# Single substitutions in a minibinder against thioredoxin

The surface covered on this thioredoxin from Halobacteria ran from Trp38 and Pro41, beside the active-site cysteines, across the Gln76–Ile80 loop to the strand and loop spanning Arg94–Arg99.

Target sequence: MSESEFVTDEPIHVESVEHFQELVDRDGVVLVDFYADWCGPCKMLEPIVENIAADTDAVVLKVDTEELGQLSAAYQVQSIPNVVFFADGEPKKRVVGMRGEEVLRSVVEELSS

Starting binder sequence: QLKRKKIKKKIKKKAEEIFNFYKKNAVFDPGDTPIFAFRFKDKDYDETVDVEVKYKDGKEYIYQ

Computed backbone of the complex, before any changes:
């Protein structure tokens, strides 16, 4: 019996660059939500990414850009919210700004196929 | 007053640079009205401004 990945039903708050690297280096889709507490549109996106974590096999990560500026810089995050999608350990797509849940779900579905 | 006007011009220029960067590198649908934010730091006047940008019908609306 092989269990290399665990599907989570809640977003994971990234604690460090090393923690981030461990989480994105996995099979399947990882959705990374770059945010900050001062960002109104980011707060509007929060329940949407929570639904995706609960309803799909995608792993959802939240990266606080005020705490982890090195990650923001590494992924050229110049505005927030900024959502970077990984598939099988590699970044594949980016969705910028507050968007409807259907937009994010369509990317997850695309990358899962 | 002149300070405020200069900072607003810099913010507008930065917002356009960010939008153009993402237009080439991110998912956009026809008719998208993205709402995004950035923190602008003006080193000449030592000021920090949290900026929200909304694009609608090809026009940008900038809120501070």
């Amino acid at each position: 019996m092989s269990e290399s990945e665990f599907v989570t039903d809640e977003p994971i708050h990234v604690e460090s660059v090393e923690h981030f690297q461990e989480l994105v280096d996995r099979d399947g889709v990882v959705l990374v939500d770059f945010y900050a507490d001062w960002c109104g549109p980011c707060k509007m996106l929060e329940p949407i990414v929570e639904n995706i974590a609960a309803d799909t096999d995608a792993v959802v990560l939240k990266v606080d850009t005020e705490e982890l500026g090195q990650l923001s810089a590494a992924y050229q995050v110049q505005s927030i919210p900024n959502v970077v999608f990984f598939a099988d350990g590699e970044p594949k797509k980016r969705v910028v700004g507050m968007r409807g849940e259907e937009v994010l779900r369509s990317v997850v579905e695309e990358l899962s196929s | 007053q002149l300070k405020r006007k200069k900072i607003k011009k810099k913010i507008k220029k930065k917002a356009e640079e960010i939008f153009n960067f993402y237009k080439k590198n991110a998912v956009f649908d026809p008719g998208d009205t993205p709402i995004f934010a950035f923190r602008f730091k003006d080193k000449d006047y030592d000021e920090t401004v949290d900026v929200e940008v909304k694009y609608k019908d090809g026009k940008e609306y900038i809120y501070q």

The first strand of the 64-residue binder made backbone hydrogen bonds to target Ile80 and Met98. Its first helix lay against target Gln76 and Gln78, the following loop ran along Arg94–Arg99, and its second strand reached Trp38 and Pro41. All structures and effects described here came from computational prediction, and none was confirmed by experiment.

Each variant carried one binder substitution and was compared with the parent, the best design up to that point.

## 1. Ile35Ala

Binder Ile35, in the first strand, rested against target Pro41 and shared a backbone hydrogen bond with Met98. Shortening it to alanine was computed to be unfavorable. The variant could not be placed reliably on the target, so lost nonpolar contact with the proline was only a plausible explanation.

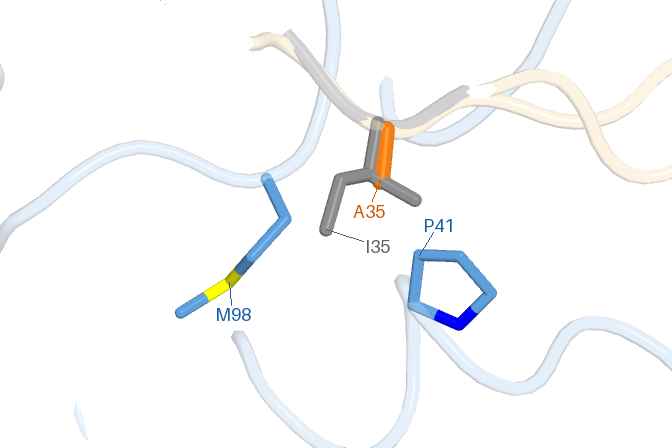
Ile35Ala near target Pro41 and Met98, with the old side chain in gray, the new one in orange and target residues in blue. Only one of the repeated predictions is pictured each time, with dashes for its possible hydrogen bonds; a bond that most other predictions lack is treated as absent in the text.

## 2. Val27Ile

Binder loop residue Val27 touched target Val95, while its backbone hydrogen-bonded to Arg94 and Arg99. With isoleucine here the modelled interface improved, and this variant became the parent. Ile27 kept the same contacts, and binder Ala26 shifted from target Arg94 to Val96. The extra methyl group may have filled the space beside Val95 better without disturbing the backbone pairing.

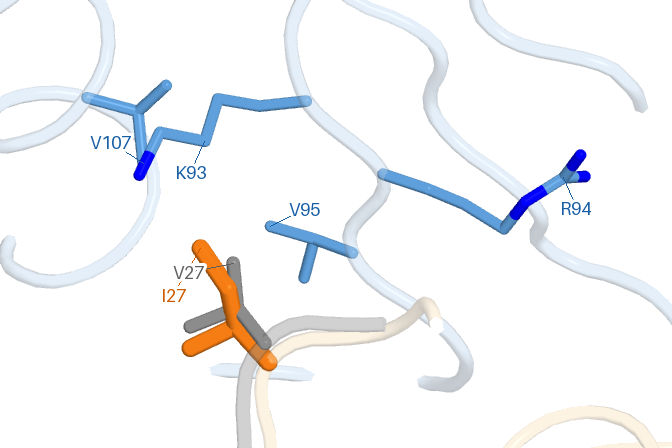
Val27Ile with target Lys93, Arg94, Val95 and Val107.

## 3. Pro34Ile

Pro34, just before the binder's first strand, only grazed target Val96, Met98 and Arg99. Isoleucine in its place was predicted to be harmful. Ile34 did settle against Arg99, and binder Thr48 reached target Trp38, but binder Asp50 and Glu52 lost contact with Trp38 and Pro41, respectively. Proline's constrained backbone may have helped to position the strands.

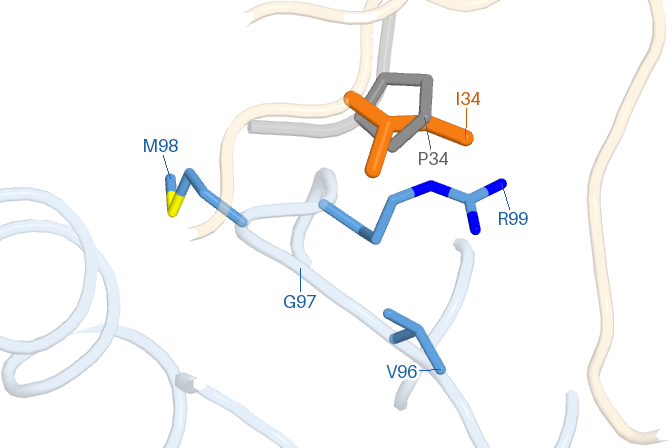
Pro34Ile beside target Val96, Gly97, Met98 and Arg99.

## 4. Ile35Ala

The binder isoleucine lying on target Pro41 was again cut back to alanine, now in the parent carrying Ile27. Computed binding went down. Ala35 kept the backbone bond to target Met98 but no longer reached Pro41, and binder Ile27 lost its hydrogen bond to target Arg99. A lone methyl group probably covered too little of the proline ring.

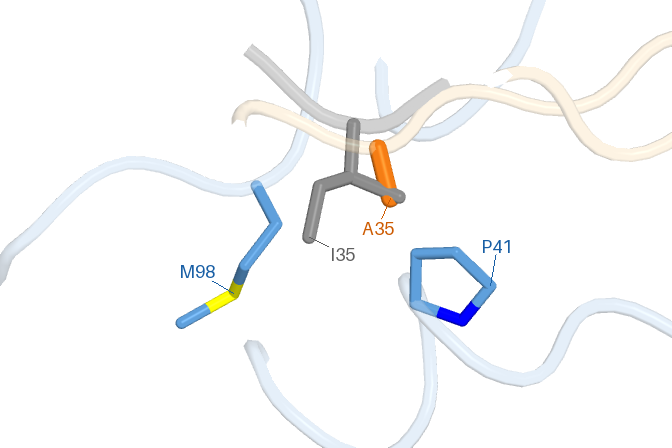
Ile35Ala with target Pro41 and Met98.

## 5. Thr48Pro

Thr48, in the binder's second strand, had no consistent contact with the target. The modelled interface deteriorated when it became proline. Pro48 made no lasting contact either, so the contacts did not explain the result. Proline lacks a backbone amide hydrogen and may have distorted the binder's sheet.

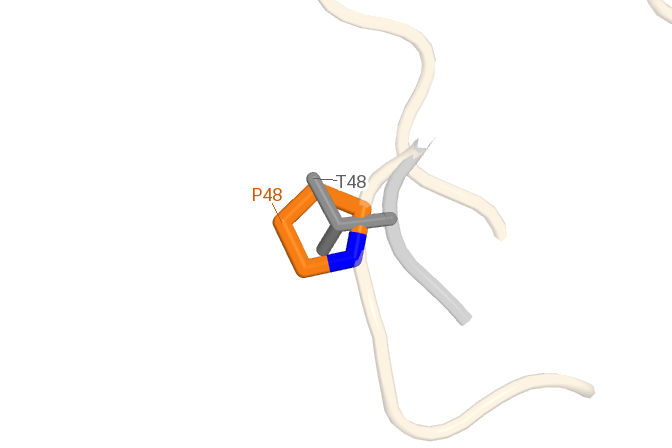
Thr48Pro, with no target residue near enough to be drawn.

## 6. Ala37Leu

Binder Ala37, in the first strand, sat against target Trp38 and paired its backbone with that of Ile80. Leucine here was computed to be strongly unfavorable. No reliable binding arrangement emerged. Where two backbones approached this closely, there was probably too little room for a larger, branched side chain.

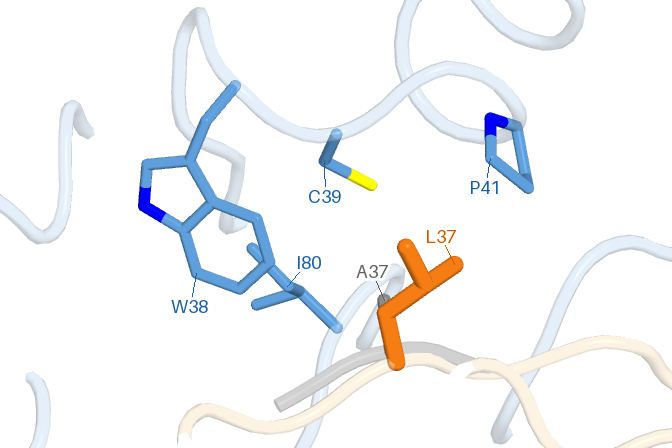
Ala37Leu among target Trp38, Cys39, Pro41 and Ile80.

## 7. Phe21Tyr

Phe21, on the binder's first helix, lay across target Gln76 and Gln78. Adding a hydroxyl to make tyrosine was predicted to be harmful. Tyr21 retained only Gln76. Binder Thr48 also replaced Asp50 against target Trp38, and binder Glu52 left Pro41, suggesting that accommodating the hydroxyl shifted the way the binder sat.

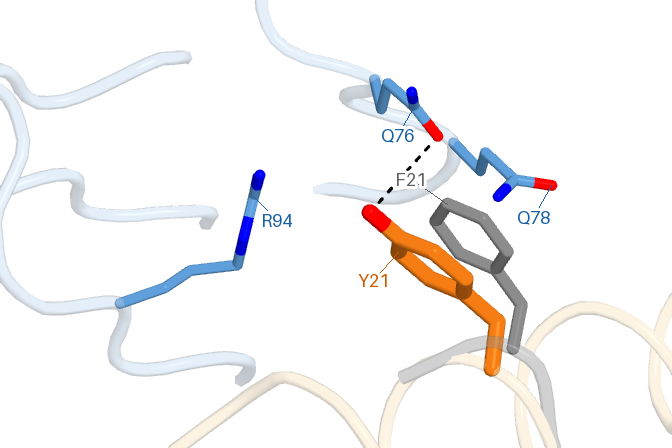
Phe21Tyr near target Gln76, Gln78 and Arg94.

## 8. Pro34His

Histidine replaced the binder proline that skimmed target Val96, Met98 and Arg99. Computed binding fell. His34 only brushed Arg99. Binder Ala26 and Thr48 gained contacts with target Arg94 and Trp38, but binder Phe21 lost Gln78, and Arg39 and Asp50 both came away from Trp38. As with isoleucine, the scattered changes suggested a structural role for the proline.

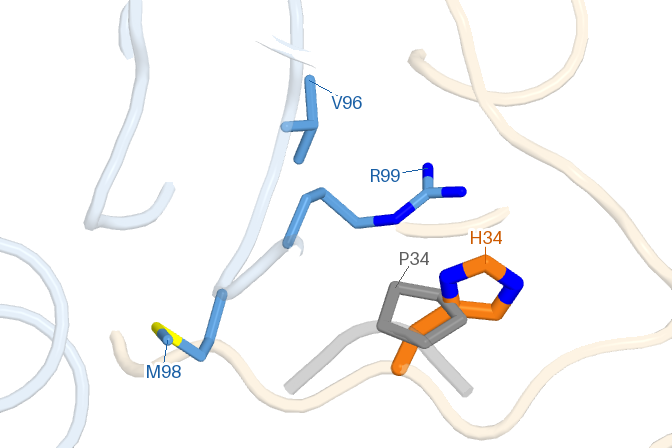
Pro34His with target Val96, Met98 and Arg99.

## 9. Ile18Tyr

Ile18, in the binder's first helix, leaned on target Gln78. The substitution to tyrosine was computed to be unfavorable. Tyr18 still touched Gln78, but binder Phe21 no longer did, binder Tyr22 left target Arg94, and the salt bridge from binder Asp32 to target Arg99 disappeared. The bulky ring may have displaced the helix and the loop after it.

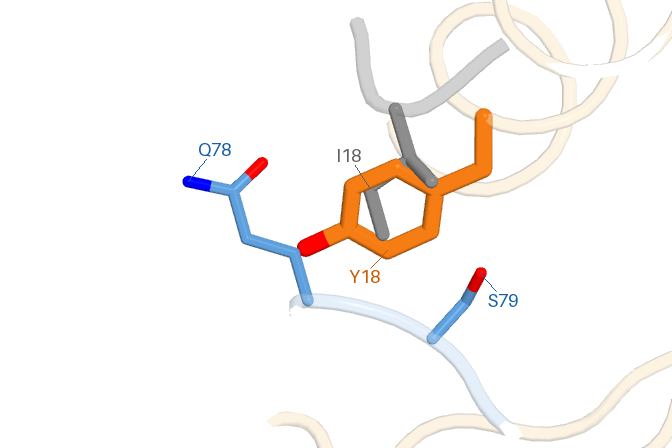
Ile18Tyr beside target Gln78 and Ser79.

## 10. Asp29Val

Binder loop residue Asp29 made only glancing contact with target Arg99 and Val103. With valine there, the modelled interface deteriorated. Val29 had no persistent target contact, although binder Ala26 regained target Arg94. Removing a negative charge near Arg99 may have cost some electrostatic attraction, with no nonpolar packing at that position in return.

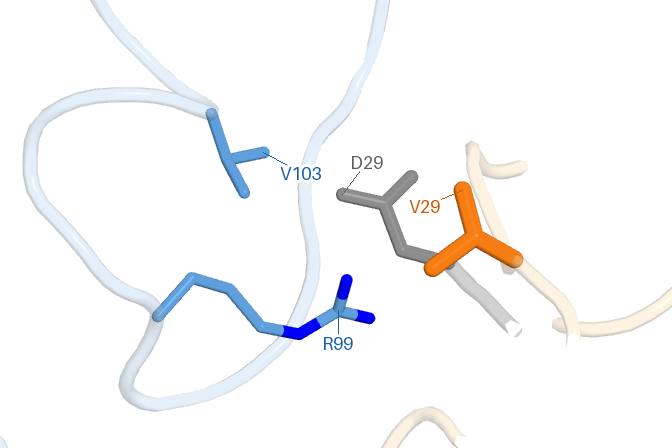
Asp29Val near target Arg99 and Val103.

## 11. Glu60Leu

Glu60, in the binder's third strand, made no regular contact with the target. Changing it to leucine was predicted to be helpful, and the substitution joined Val27Ile in the parent. Leu60 also stayed off the interface. However, binder Ala26 moved from target Val96 to Arg94, Ile27 gained target Lys93, and Pro34 settled against Arg99. The benefit was presumably indirect, perhaps arising from the binder's own packing or charge.

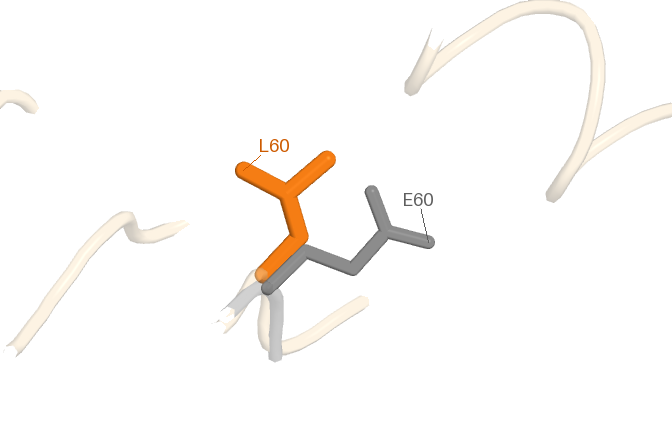
Glu60Leu, with no target residue within drawing distance.

## 12. Ile35Ala

In the new parent, binder Ile35 still covered target Pro41 and bonded to the Met98 backbone. Alanine was once more computed to be unfavorable. Both contacts survived this time, so their presence alone did not account for the result. The same outcome in three parents suggested that isoleucine's larger nonpolar surface mattered.

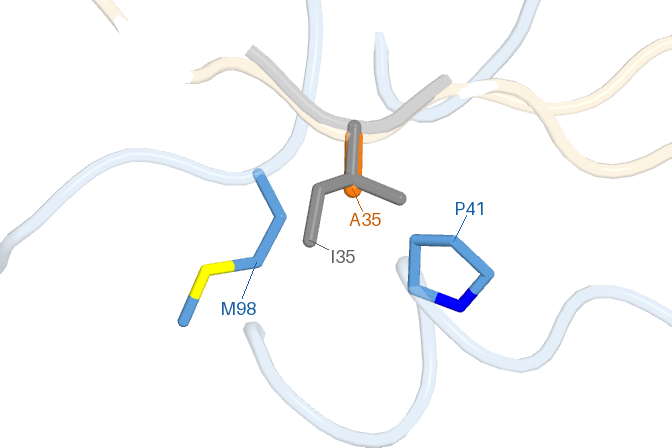
Ile35Ala next to target Pro41 and Met98.

## 13. Asp32Glu

Asp32, in the binder loop, formed a salt bridge with target Arg99. Glutamate kept the charge and added one methylene, and computed binding went down. Glu32 merely grazed target Arg99 and Val103, while binder Ala26 and Ile27 lost their packing against Arg94 and Lys93. The salt bridge appeared to depend on side-chain length as well as charge.

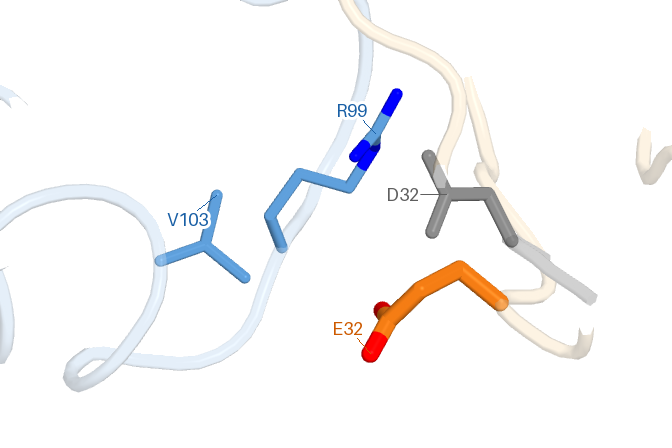
Asp32Glu with target Arg99 and Val103.

## 14. Pro34Tyr

Binder Pro34, which now rested on target Arg99, was exchanged for tyrosine. The modelled interface deteriorated. Tyr34 kept that contact, binder Asp29 gained a salt bridge to Arg99, and Thr48 reached target Trp38. Against this, binder Tyr22 lost its hydrogen bond to target Ser79, and Ala26 and Ile27 lost their packing against Arg94 and Lys93. Three dissimilar replacements had now fared worse, which pointed to the backbone shape imposed by proline.

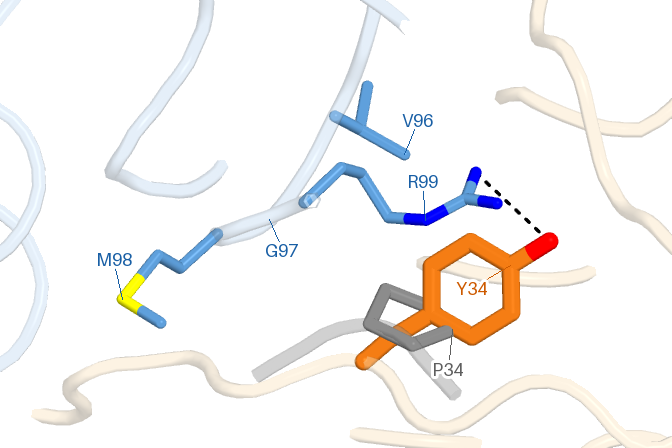
Pro34Tyr alongside target Val96, Gly97, Met98 and Arg99.

## 15. Arg39Val

Arg39, in the binder's first strand, lay against target Trp38 and formed a salt bridge with Glu66. Valine was predicted to be very harmful. Val39 still touched Trp38 and no contacts changed elsewhere, making the lost charge pair the likeliest cause. Arginine's long side chain could both cover the tryptophan and reach the carboxylate.

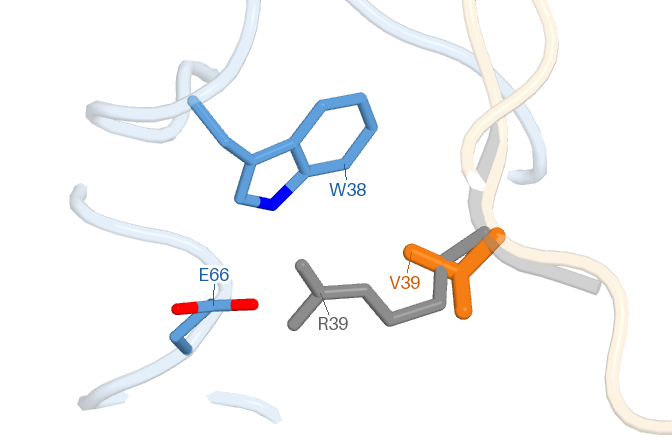
Arg39Val with target Trp38 and Glu66.

## 16. Tyr22Ile

Tyr22, on the binder's first helix, hydrogen-bonded to target Asn82 and the backbone of Gln78 and Ser79, and touched Arg94 and Val96. With isoleucine, computed binding went up markedly, and the substitution was kept. Ile22 contacted only Val96, while binder Ile18 gained target Ser79. A smaller nonpolar side chain may have let the helix sit closer. Tyrosine's hydrogen bonds may also have done little to repay the cost of removing its hydroxyl from water.

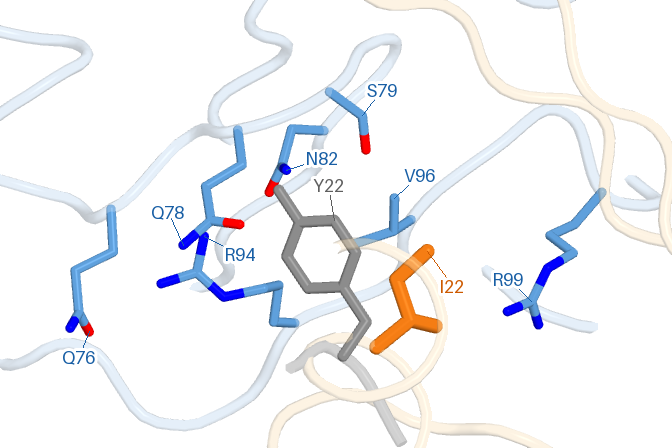
Tyr22Ile among target Gln76, Gln78, Ser79, Asn82, Arg94, Val96 and Arg99.

## The final design and what the target favored

The best design carried Val27Ile/Glu60Leu/Tyr22Ile. Its interface was modelled with confidence, and its predicted binding was far better than that of the starting binder.

Final binder sequence: QLKRKKIKKKIKKKAEEIFNFIKKNAIFDPGDTPIFAFRFKDKDYDETVDVEVKYKDGKLYIYQ

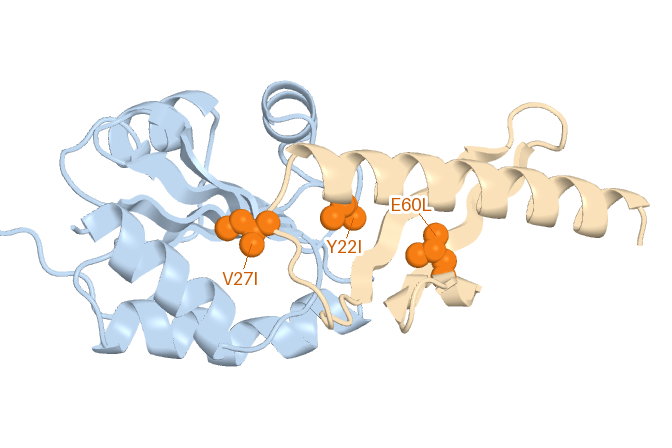
The final complex, with the target in pale blue, the binder in pale orange and side chains that differ from the start as orange spheres.

The predictions favored a binder anchored by backbone hydrogen bonds to target Ile80, Met98 and Arg94. Along the binder's first strand, they preferred a sizeable nonpolar residue at 35 over target Pro41, a small one at 37 beside Trp38, and arginine at 39 to pair with Glu66. In the binder loop, they favored isoleucine at 27 against target Val95, aspartates at 29 and 32 near Arg99, and proline at 34. On the helix, they preferred Ile18 and Phe21 against target Gln78 and Ile22 against Val96, each over tyrosine. Away from the interface, leucine was favored over glutamate at binder position 60.

The predictions argued against adding bulk at binder position 37, trimming 35, removing the charge at 29 or 39, lengthening 32, replacing Pro34 or introducing proline at 48. They also suggested that the fit of a side chain could matter more than the hydrogen bonds it offered.